Scientist: The target is a bacterial GCN5 family acetyltransferase. The site is a stretch of helix and loop where acidic side chains lie among alanines, serines and a proline.

The target's sequence is: MVSALTIRPATDHDGDAIGNLIKAVFSDYPGCVFDRHGEFPERDAIASSFAADHGHIWVVEDAQSRILGCLGVTYSPAIGKAELHKVYLDRATRGQGIAQRMLTTALNWLGQTHVDCTDIVLWTDIRFEAGHRFYEKCGFTRTGETRDLDDLSVSSEYRFAANPADIRARIRQS

The starting minibinder, 67 residues long, is: MTEKEEGEEIARRLLREQGVDELTPEEAEELVARYAPLAAPFKSEERFRSFLKPKLKELLREIRRAQ

Backbone model:
Amino acid sequence: MVSALTIRPATDHDGDAIGNLIKAVFSDYPGCVFDRHGEFPERDAIASSFAADHGHIWVVEDAQSRILGCLGVTYSPAIGKAELHKVYLDRATRGQGIAQRMLTTALNWLGQTHVDCTDIVLWTDIRFEAGHRFYEKCGFTRTGETRDLDDLSVSSEYRFAANPADIRARIRQS
Amino acid sequence: MTEKEEGEEIARRLLREQGVDELTPEEAEELVARYAPLAAPFKSEERFRSFLKPKLKELLREIRRAQ
Repeated sequence: MVSALTIRPATDHDGDAIGNLIKAVFSDYPGCVFDRHGEFPERDAIASSFAADHGHIWVVEDAQSRILGCLGVTYSPAIGKAELHKVYLDRATRGQGIAQRMLTTALNWLGQTHVDCTDIVLWTDIRFEAGHRFYEKCGFTRTGETRDLDDLSVSSEYRFAANPADIRARIRQS
Repeated sequence: MTEKEEGEEIARRLLREQGVDELTPEEAEELVARYAPLAAPFKSEERFRSFLKPKLKELLREIRRAQ
């Protein structure tokens, strides 16, 4: 458990630390292999790459400036939908509501920056069961779609979707 | 040659390598313009290419679905 956590915008200098976070998170799941080279090509430009996709990415930082979480969002003006990406939290952050705080931060940003957005989606590994429960508790629903990835882990993913305003309202009531 | 112009060259080469016959010139120019400025923060052309190749593939898939 850590004593203080801060959410801040990521910079392009955070890429290696985010890679270390992803590696640590994957170590908790049998069969998950993180290939930084093939699976994290944007590491040199993590914040700039999100900005190019009309988005933003945040990190969770402790008092020693260790990166213990990240969450990013992209937006497609062509279809009016946002998508969550890079949602990872170190196990040390458990029990502090940090996932909900990060999601709230991103949804507030989304509502201020892309006022016409009515749909937010994500894809998450079928093995990340705590994540599934978190998204459902927040008001995401499974769309019933799955996809298979051609990666070292031979990953399959579920798709979740929600209206961002409904999520914000539901989190506020909690 | 500016970093933006270098990024544009790299992106155009990748589009050709991926065989993107179904894009209009306007769509191709939009993809190039969106990502060419990202060449600057990358530590090398090889890393930028590694980022750009799957990104272009994903956007092509999205464009095809929207049609």

How do they meet?

Colleague: Mainly through the binder's second and third helices and the loop between them. Every structure and binding outcome here comes from computation, with nothing measured.

Scientist: The first variant changes binder leucine 38 to glutamine and phenylalanine 42 to methionine. Leu38 rests against target Ser48, Ser49 and Ala52, and Phe42 against target Glu42, Asp44 and Ala45. Would this hurt how the binder sticks?

Colleague: Yes, it's predicted to hurt. Gln38 keeps target Ser48 and hydrogen-bonds to Ser49 but leaves Ala52, while Met42 reaches only target Glu42. Binder Lys43 gains a salt bridge and Arg34 loses one. The new polar contacts probably don't repay the lost packing, though either substitution could be responsible.

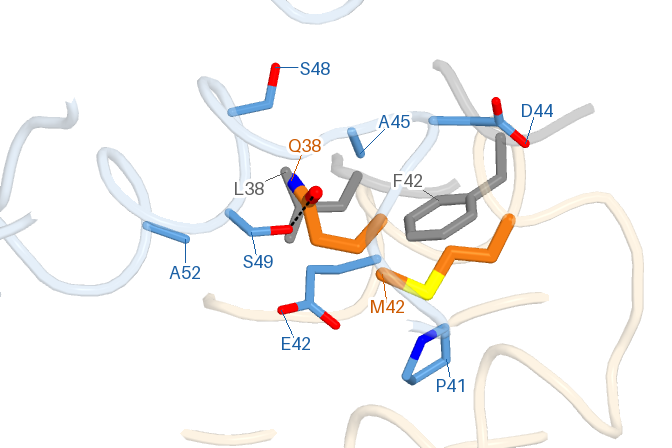
Leucine 38 to glutamine and phenylalanine 42 to methionine, old side chains gray and new orange, with target residues including Glu42, Ser49 and Ala52 in blue. Dashes in these pictures mark polar contacts in a single prediction; the text counts only contacts that most of the models share.

Scientist: Next come phenylalanine 42 to alanine and arginine 47 to valine. Like the ring, binder Arg47 touches target Asp44, forming a salt bridge, and it lies near target Arg43. Is the interaction likely to be reinforced?

Colleague: No, it's predicted to be badly undermined. No reliable bound arrangement emerges. Shrinking both side chains may strip away the cover over target Asp44, but their effects can't be separated.

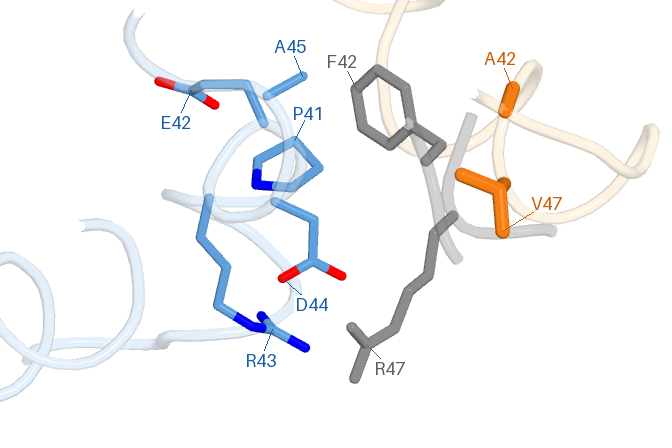
Phenylalanine 42 to alanine and arginine 47 to valine, with target Pro41 through Ala45.

Scientist: Take tyrosine 35 to arginine with serine 50 to asparagine. Binder Tyr35 lies against target Ala52 and Asp53, hydrogen-bonding to the latter, and Ser50 grazes target Pro41. Could these weaken the interaction?

Colleague: Yes, they're expected to weaken it greatly, and the binder's placement becomes uncertain. Arginine beside an aspartate sounds attractive, but it may not replace the ring's flat packing surface. The asparagine could also contribute.

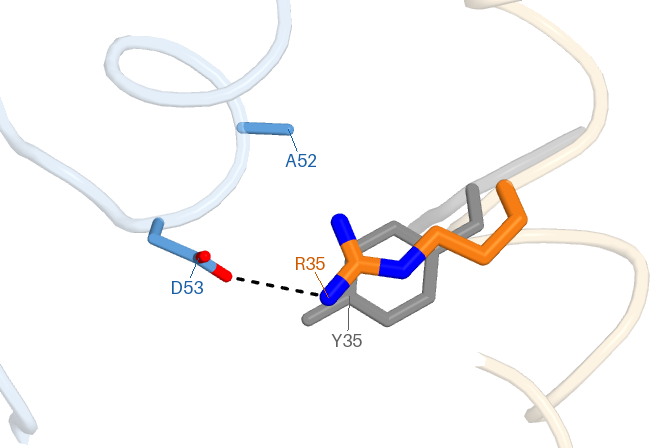
Tyrosine 35 to arginine, with target Ala52 and Asp53.

Scientist: Is binding better after leucine 38 to tryptophan alone, where the leucine meets target Ser48, Ser49 and Ala52?

Colleague: No, it's predicted to be far worse, with no dependable docking. The leucine sits against small side chains on a target helix, so there is probably little room for a bulky double ring.

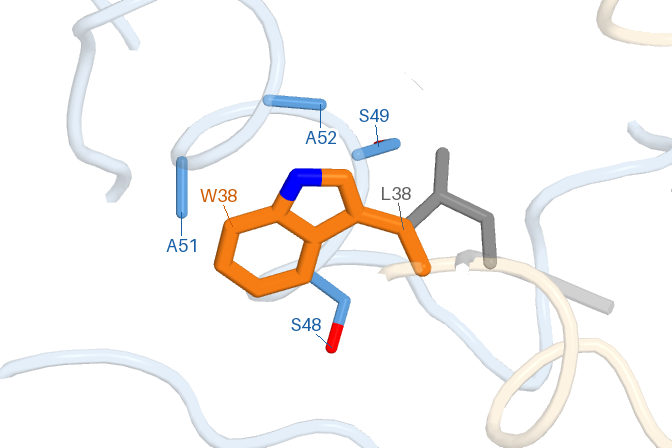
Leucine 38 to tryptophan, with target Ser48, Ser49, Ala51 and Ala52.

Scientist: Does arginine 47 to phenylalanine, replacing the salt-bridge partner of target Asp44, sacrifice binding strength?

Colleague: Yes, much of the predicted strength goes, and the new contacts can't be trusted. A nonpolar ring plausibly suits the charged surroundings of target Arg43 and Asp44 poorly.

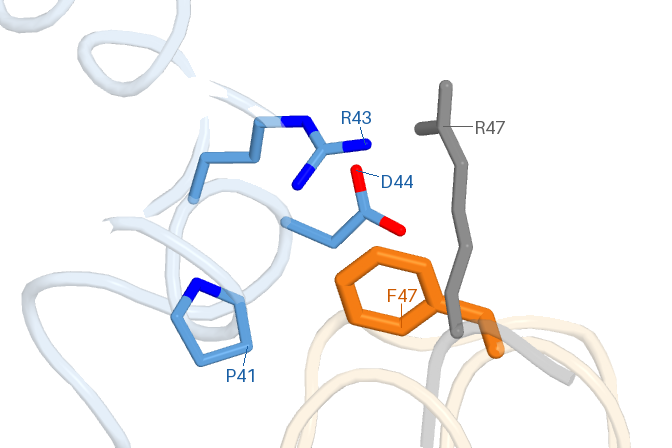
Arginine 47 to phenylalanine, laid onto the earlier design's pose, with target Pro41, Arg43 and Asp44.

Scientist: Binder Phe51 presses against target Pro41, Glu42 and Ser49. Compared with the current lead, still the starting design, does phenylalanine 51 to glutamine improve binding?

Colleague: No, predicted binding declines sharply, and the binder finds no convincing position. A flexible amide likely can't supply the broad nonpolar face that a ring offers a proline.

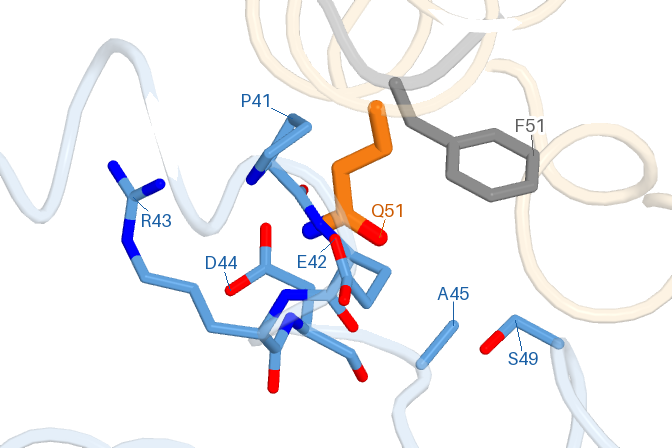
Phenylalanine 51 to glutamine, overlaid on the earlier design's pose, with target residues including Pro41, Glu42 and Ser49.

Scientist: Would leucine 38 to asparagine with phenylalanine 42 to histidine hurt? The originals cover the target's helix around Ser49 and its loop around Asp44.

Colleague: Yes, it's predicted to hurt severely, leaving no well-defined complex. Both replacements are smaller and more polar, which probably costs packing, though neither is isolated here.

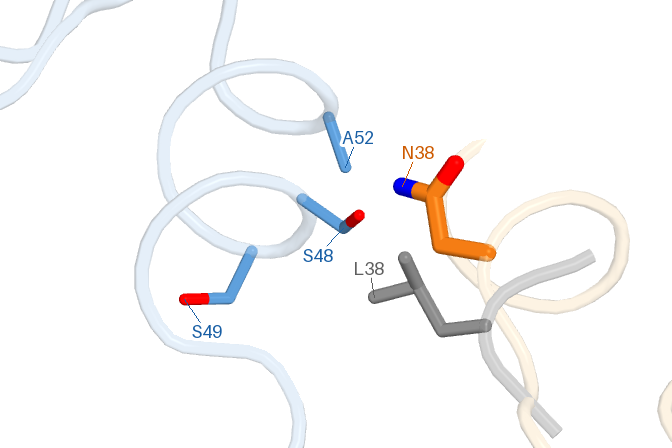
Leucine 38 to asparagine, placed on the earlier design's pose, with target Ser48, Ser49 and Ala52.

Scientist: Binder Leu31, in the second helix, has no consistent contact with the target. Is the interaction likely to be reinforced by leucine 31 to phenylalanine?

Colleague: Yes, reinforcement is predicted, and this becomes the current lead. Phe31 makes no lasting target contact either, and binder Arg47 stops leaning on target Asp44 while keeping its salt bridge. The contacts don't explain the gain; the ring might steady the binder's own fold.

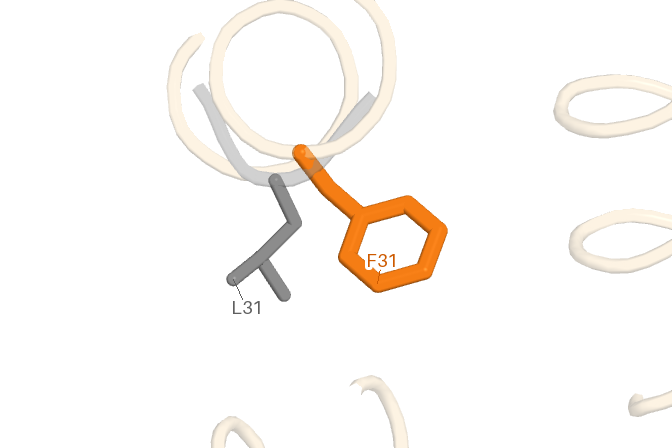
Leucine 31 to phenylalanine, with no target residue close enough to draw.

Scientist: The binder's own Pro41 ends its second helix and touches target Ala45. Is binding better after proline 41 to leucine, or not?

Colleague: Better, the prediction says, so Leu41 joins Phe31 in the current lead. It still meets target Ala45, while binder Tyr35 and Phe51 pick up packing against target Asp53 and Pro41 respectively, contacts also seen at the start. Leucine suits a helix better than proline and may help seat this face.

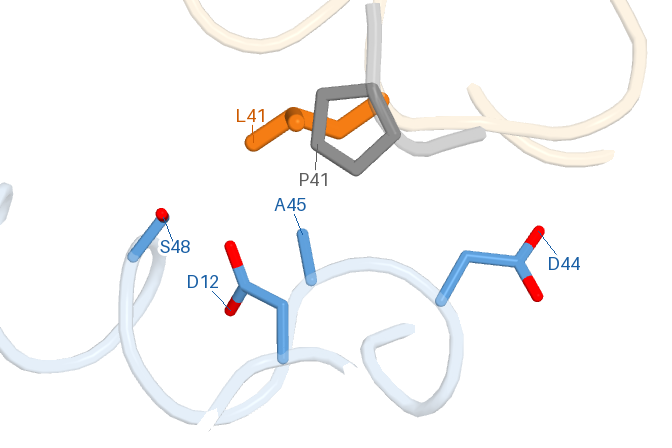
Proline 41 to leucine, with target Asp12, Asp44, Ala45 and Ser48.

Scientist: Binder Arg47 still pairs with target Asp44, near target Arg43. Does arginine 47 to asparagine sacrifice strength?

Colleague: No, computed strength is about preserved, and the current lead stays. Asn47 rests on target Pro41 and hydrogen-bonds to its backbone, while binder Phe42 and Lys43 let go of target Asp44. The new bond, and relief from the nearby positive charge, may offset those losses and the missing salt bridge.

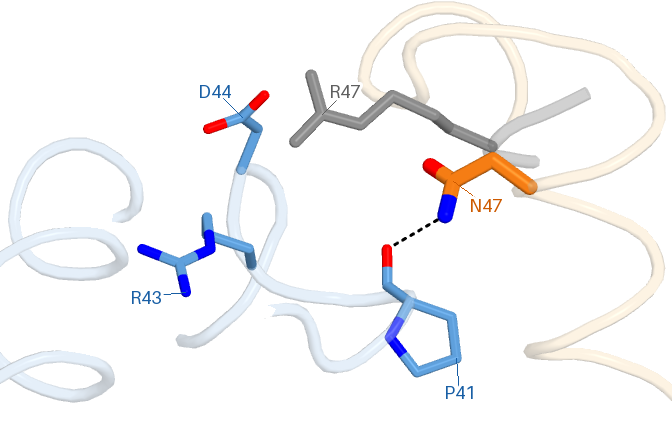
Arginine 47 to asparagine, with target Pro41, Arg43 and Asp44.

Scientist: In the binder's loop, Phe42 covers target Glu42, Asp44 and Ala45, and Lys43 holds that aspartate through packing and a backbone hydrogen bond. Does phenylalanine 42 to glutamate with lysine 43 to leucine improve on the current lead?

Colleague: No, modelled binding declines steeply. The new glutamate makes no stable target contact, Leu43 only brushes target Pro41, and binder Leu38 loses target Ala52. Adding negative charge and removing positive charge beside an acidic loop probably compounds the loss of the ring.

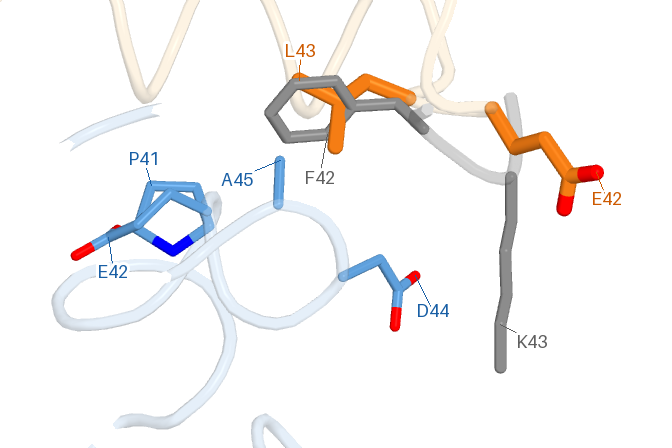
Phenylalanine 42 to glutamate and lysine 43 to leucine, with target Pro41, Glu42, Asp44 and Ala45.

Scientist: Consider leucine 14 to phenylalanine with proline 54 to alanine. Binder Leu14, in the first helix, has no regular target contact, and Pro54, in the third, skims target Pro41. Would these hurt?

Colleague: No, they're predicted to help, actually, and both enter the current lead. Phe14 stays off the interface and Ala54 still only skims that proline, so the contacts offer no explanation. Better internal packing or a more regular helix is possible, but neither substitution can take the credit alone.

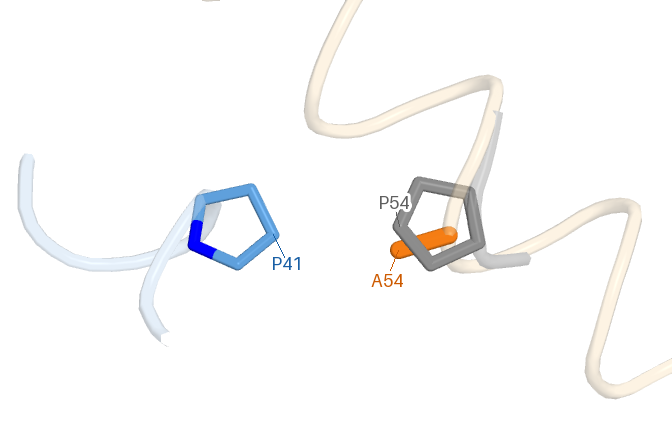
Proline 54 to alanine, with target Pro41.

Scientist: Binder Thr24 sits in a loop with no persistent target contact. Is threonine 24 to serine likely to reinforce the interaction?

Colleague: No, it's predicted to stay much as it is, so the threonine remains. Ser24 is also off the interface, although binder Arg65 now touches target Arg159. Losing a methyl group in that loop probably matters little.

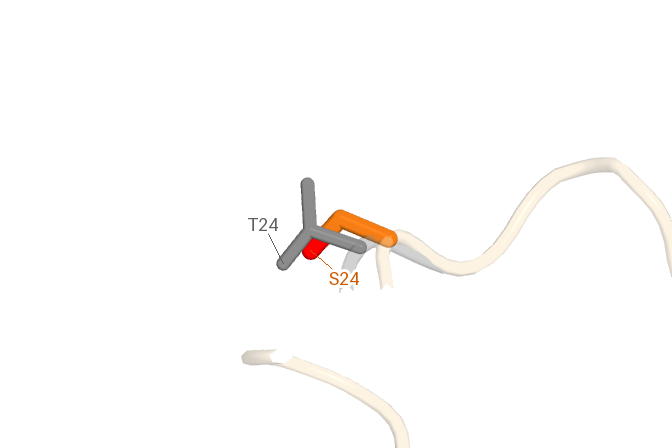
Threonine 24 to serine, with no target residue near enough to show.

Scientist: Could tyrosine 35 to leucine with phenylalanine 42 to tyrosine weaken the interaction? Binder Tyr35 engages target Ala52 and Asp53, and Phe42 the target's acidic loop.

Colleague: Yes, a large weakening is predicted. Tyr42 keeps the phenylalanine's contacts, and binder Arg47 leans on target Asp44 again, but Leu35 loses target Asp53 and hardly reaches Ala52. That points toward the loss of Tyr35, without clearing the other substitution.

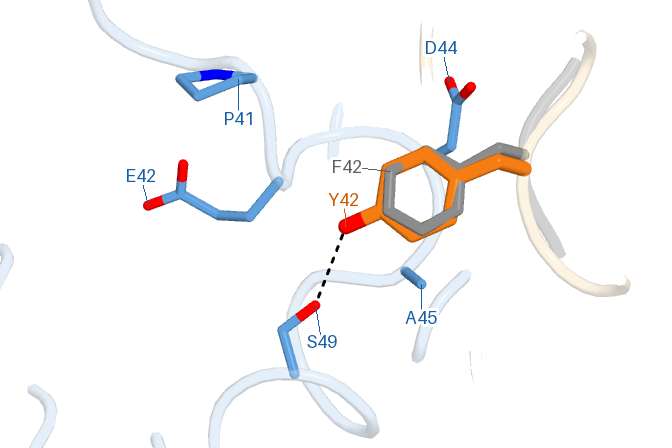
Phenylalanine 42 to tyrosine, with target residues including Glu42, Asp44 and Ala45.

Scientist: Is binding better after arginine 47 to lysine, at the salt bridge to target Asp44?

Colleague: Not better; it's predicted to be about unchanged, so the arginine stays. Lys47 only grazes target Pro41 and Asp44. Binder Ala54 settles against that proline, while Phe42 loses target Glu42. As with asparagine, a polar side chain seems sufficient without the salt bridge.

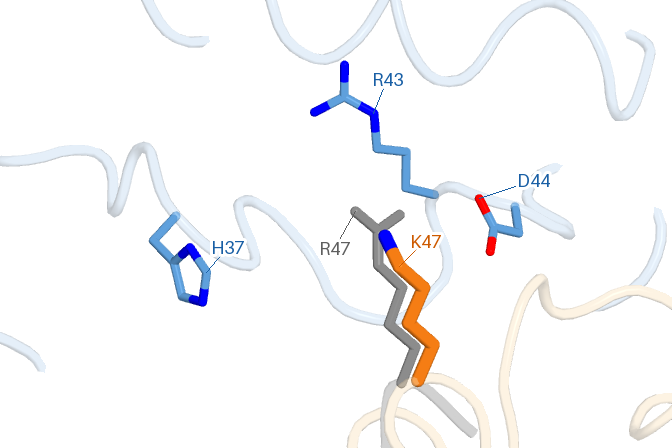
Arginine 47 to lysine, with target His37, Arg43 and Asp44.

Scientist: Which design comes out best overall?

Colleague: The one carrying leucine 14 to phenylalanine, leucine 31 to phenylalanine, proline 41 to leucine and proline 54 to alanine. It's predicted to bind far better than the start, with a confidently modelled interface.

Its sequence is: MTEKEEGEEIARRFLREQGVDELTPEEAEEFVARYAPLAALFKSEERFRSFLKAKLKELLREIRRAQ

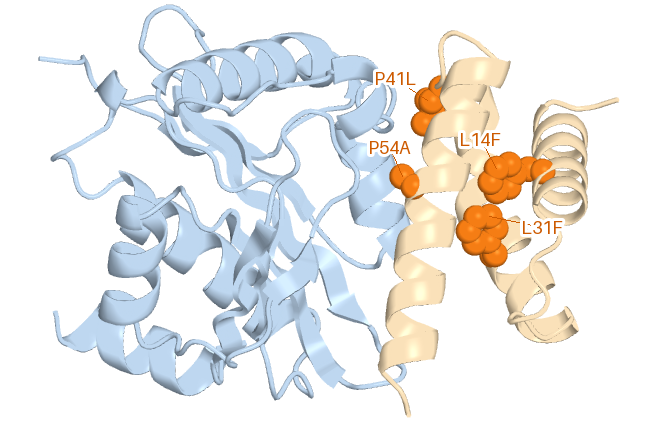
The whole final complex, target pale blue and binder pale orange, with side chains that differ from the start as orange spheres.

Scientist: So what does this target want from a binder?

Colleague: The predictions favor keeping the binder's packing face: Tyr35 against target Ala52 and Asp53, a medium-sized nonpolar Leu38 against target Ser48, Ser49 and Ala52, and aromatic Phe42 and Phe51 over the target loop from Pro41 to Ala45. Single substitutions support binder positions 38 and 51, whereas 35 and 42 change only in pairs.

Around that face, binder Arg34 and Lys55 form salt bridges with target Asp53, Lys43 holds target Asp44, and Arg65 pairs with target Glu145. Binder position 47 appears to need polarity, with arginine, lysine and asparagine faring alike.

The predicted gains come with larger nonpolar residues off the interface and replacement of helical prolines at its edge. The predictions favor avoiding a very bulky residue at 38, a nonpolar one at 47, polar replacements on the packing face, and added negative charge beside the target's acidic loop.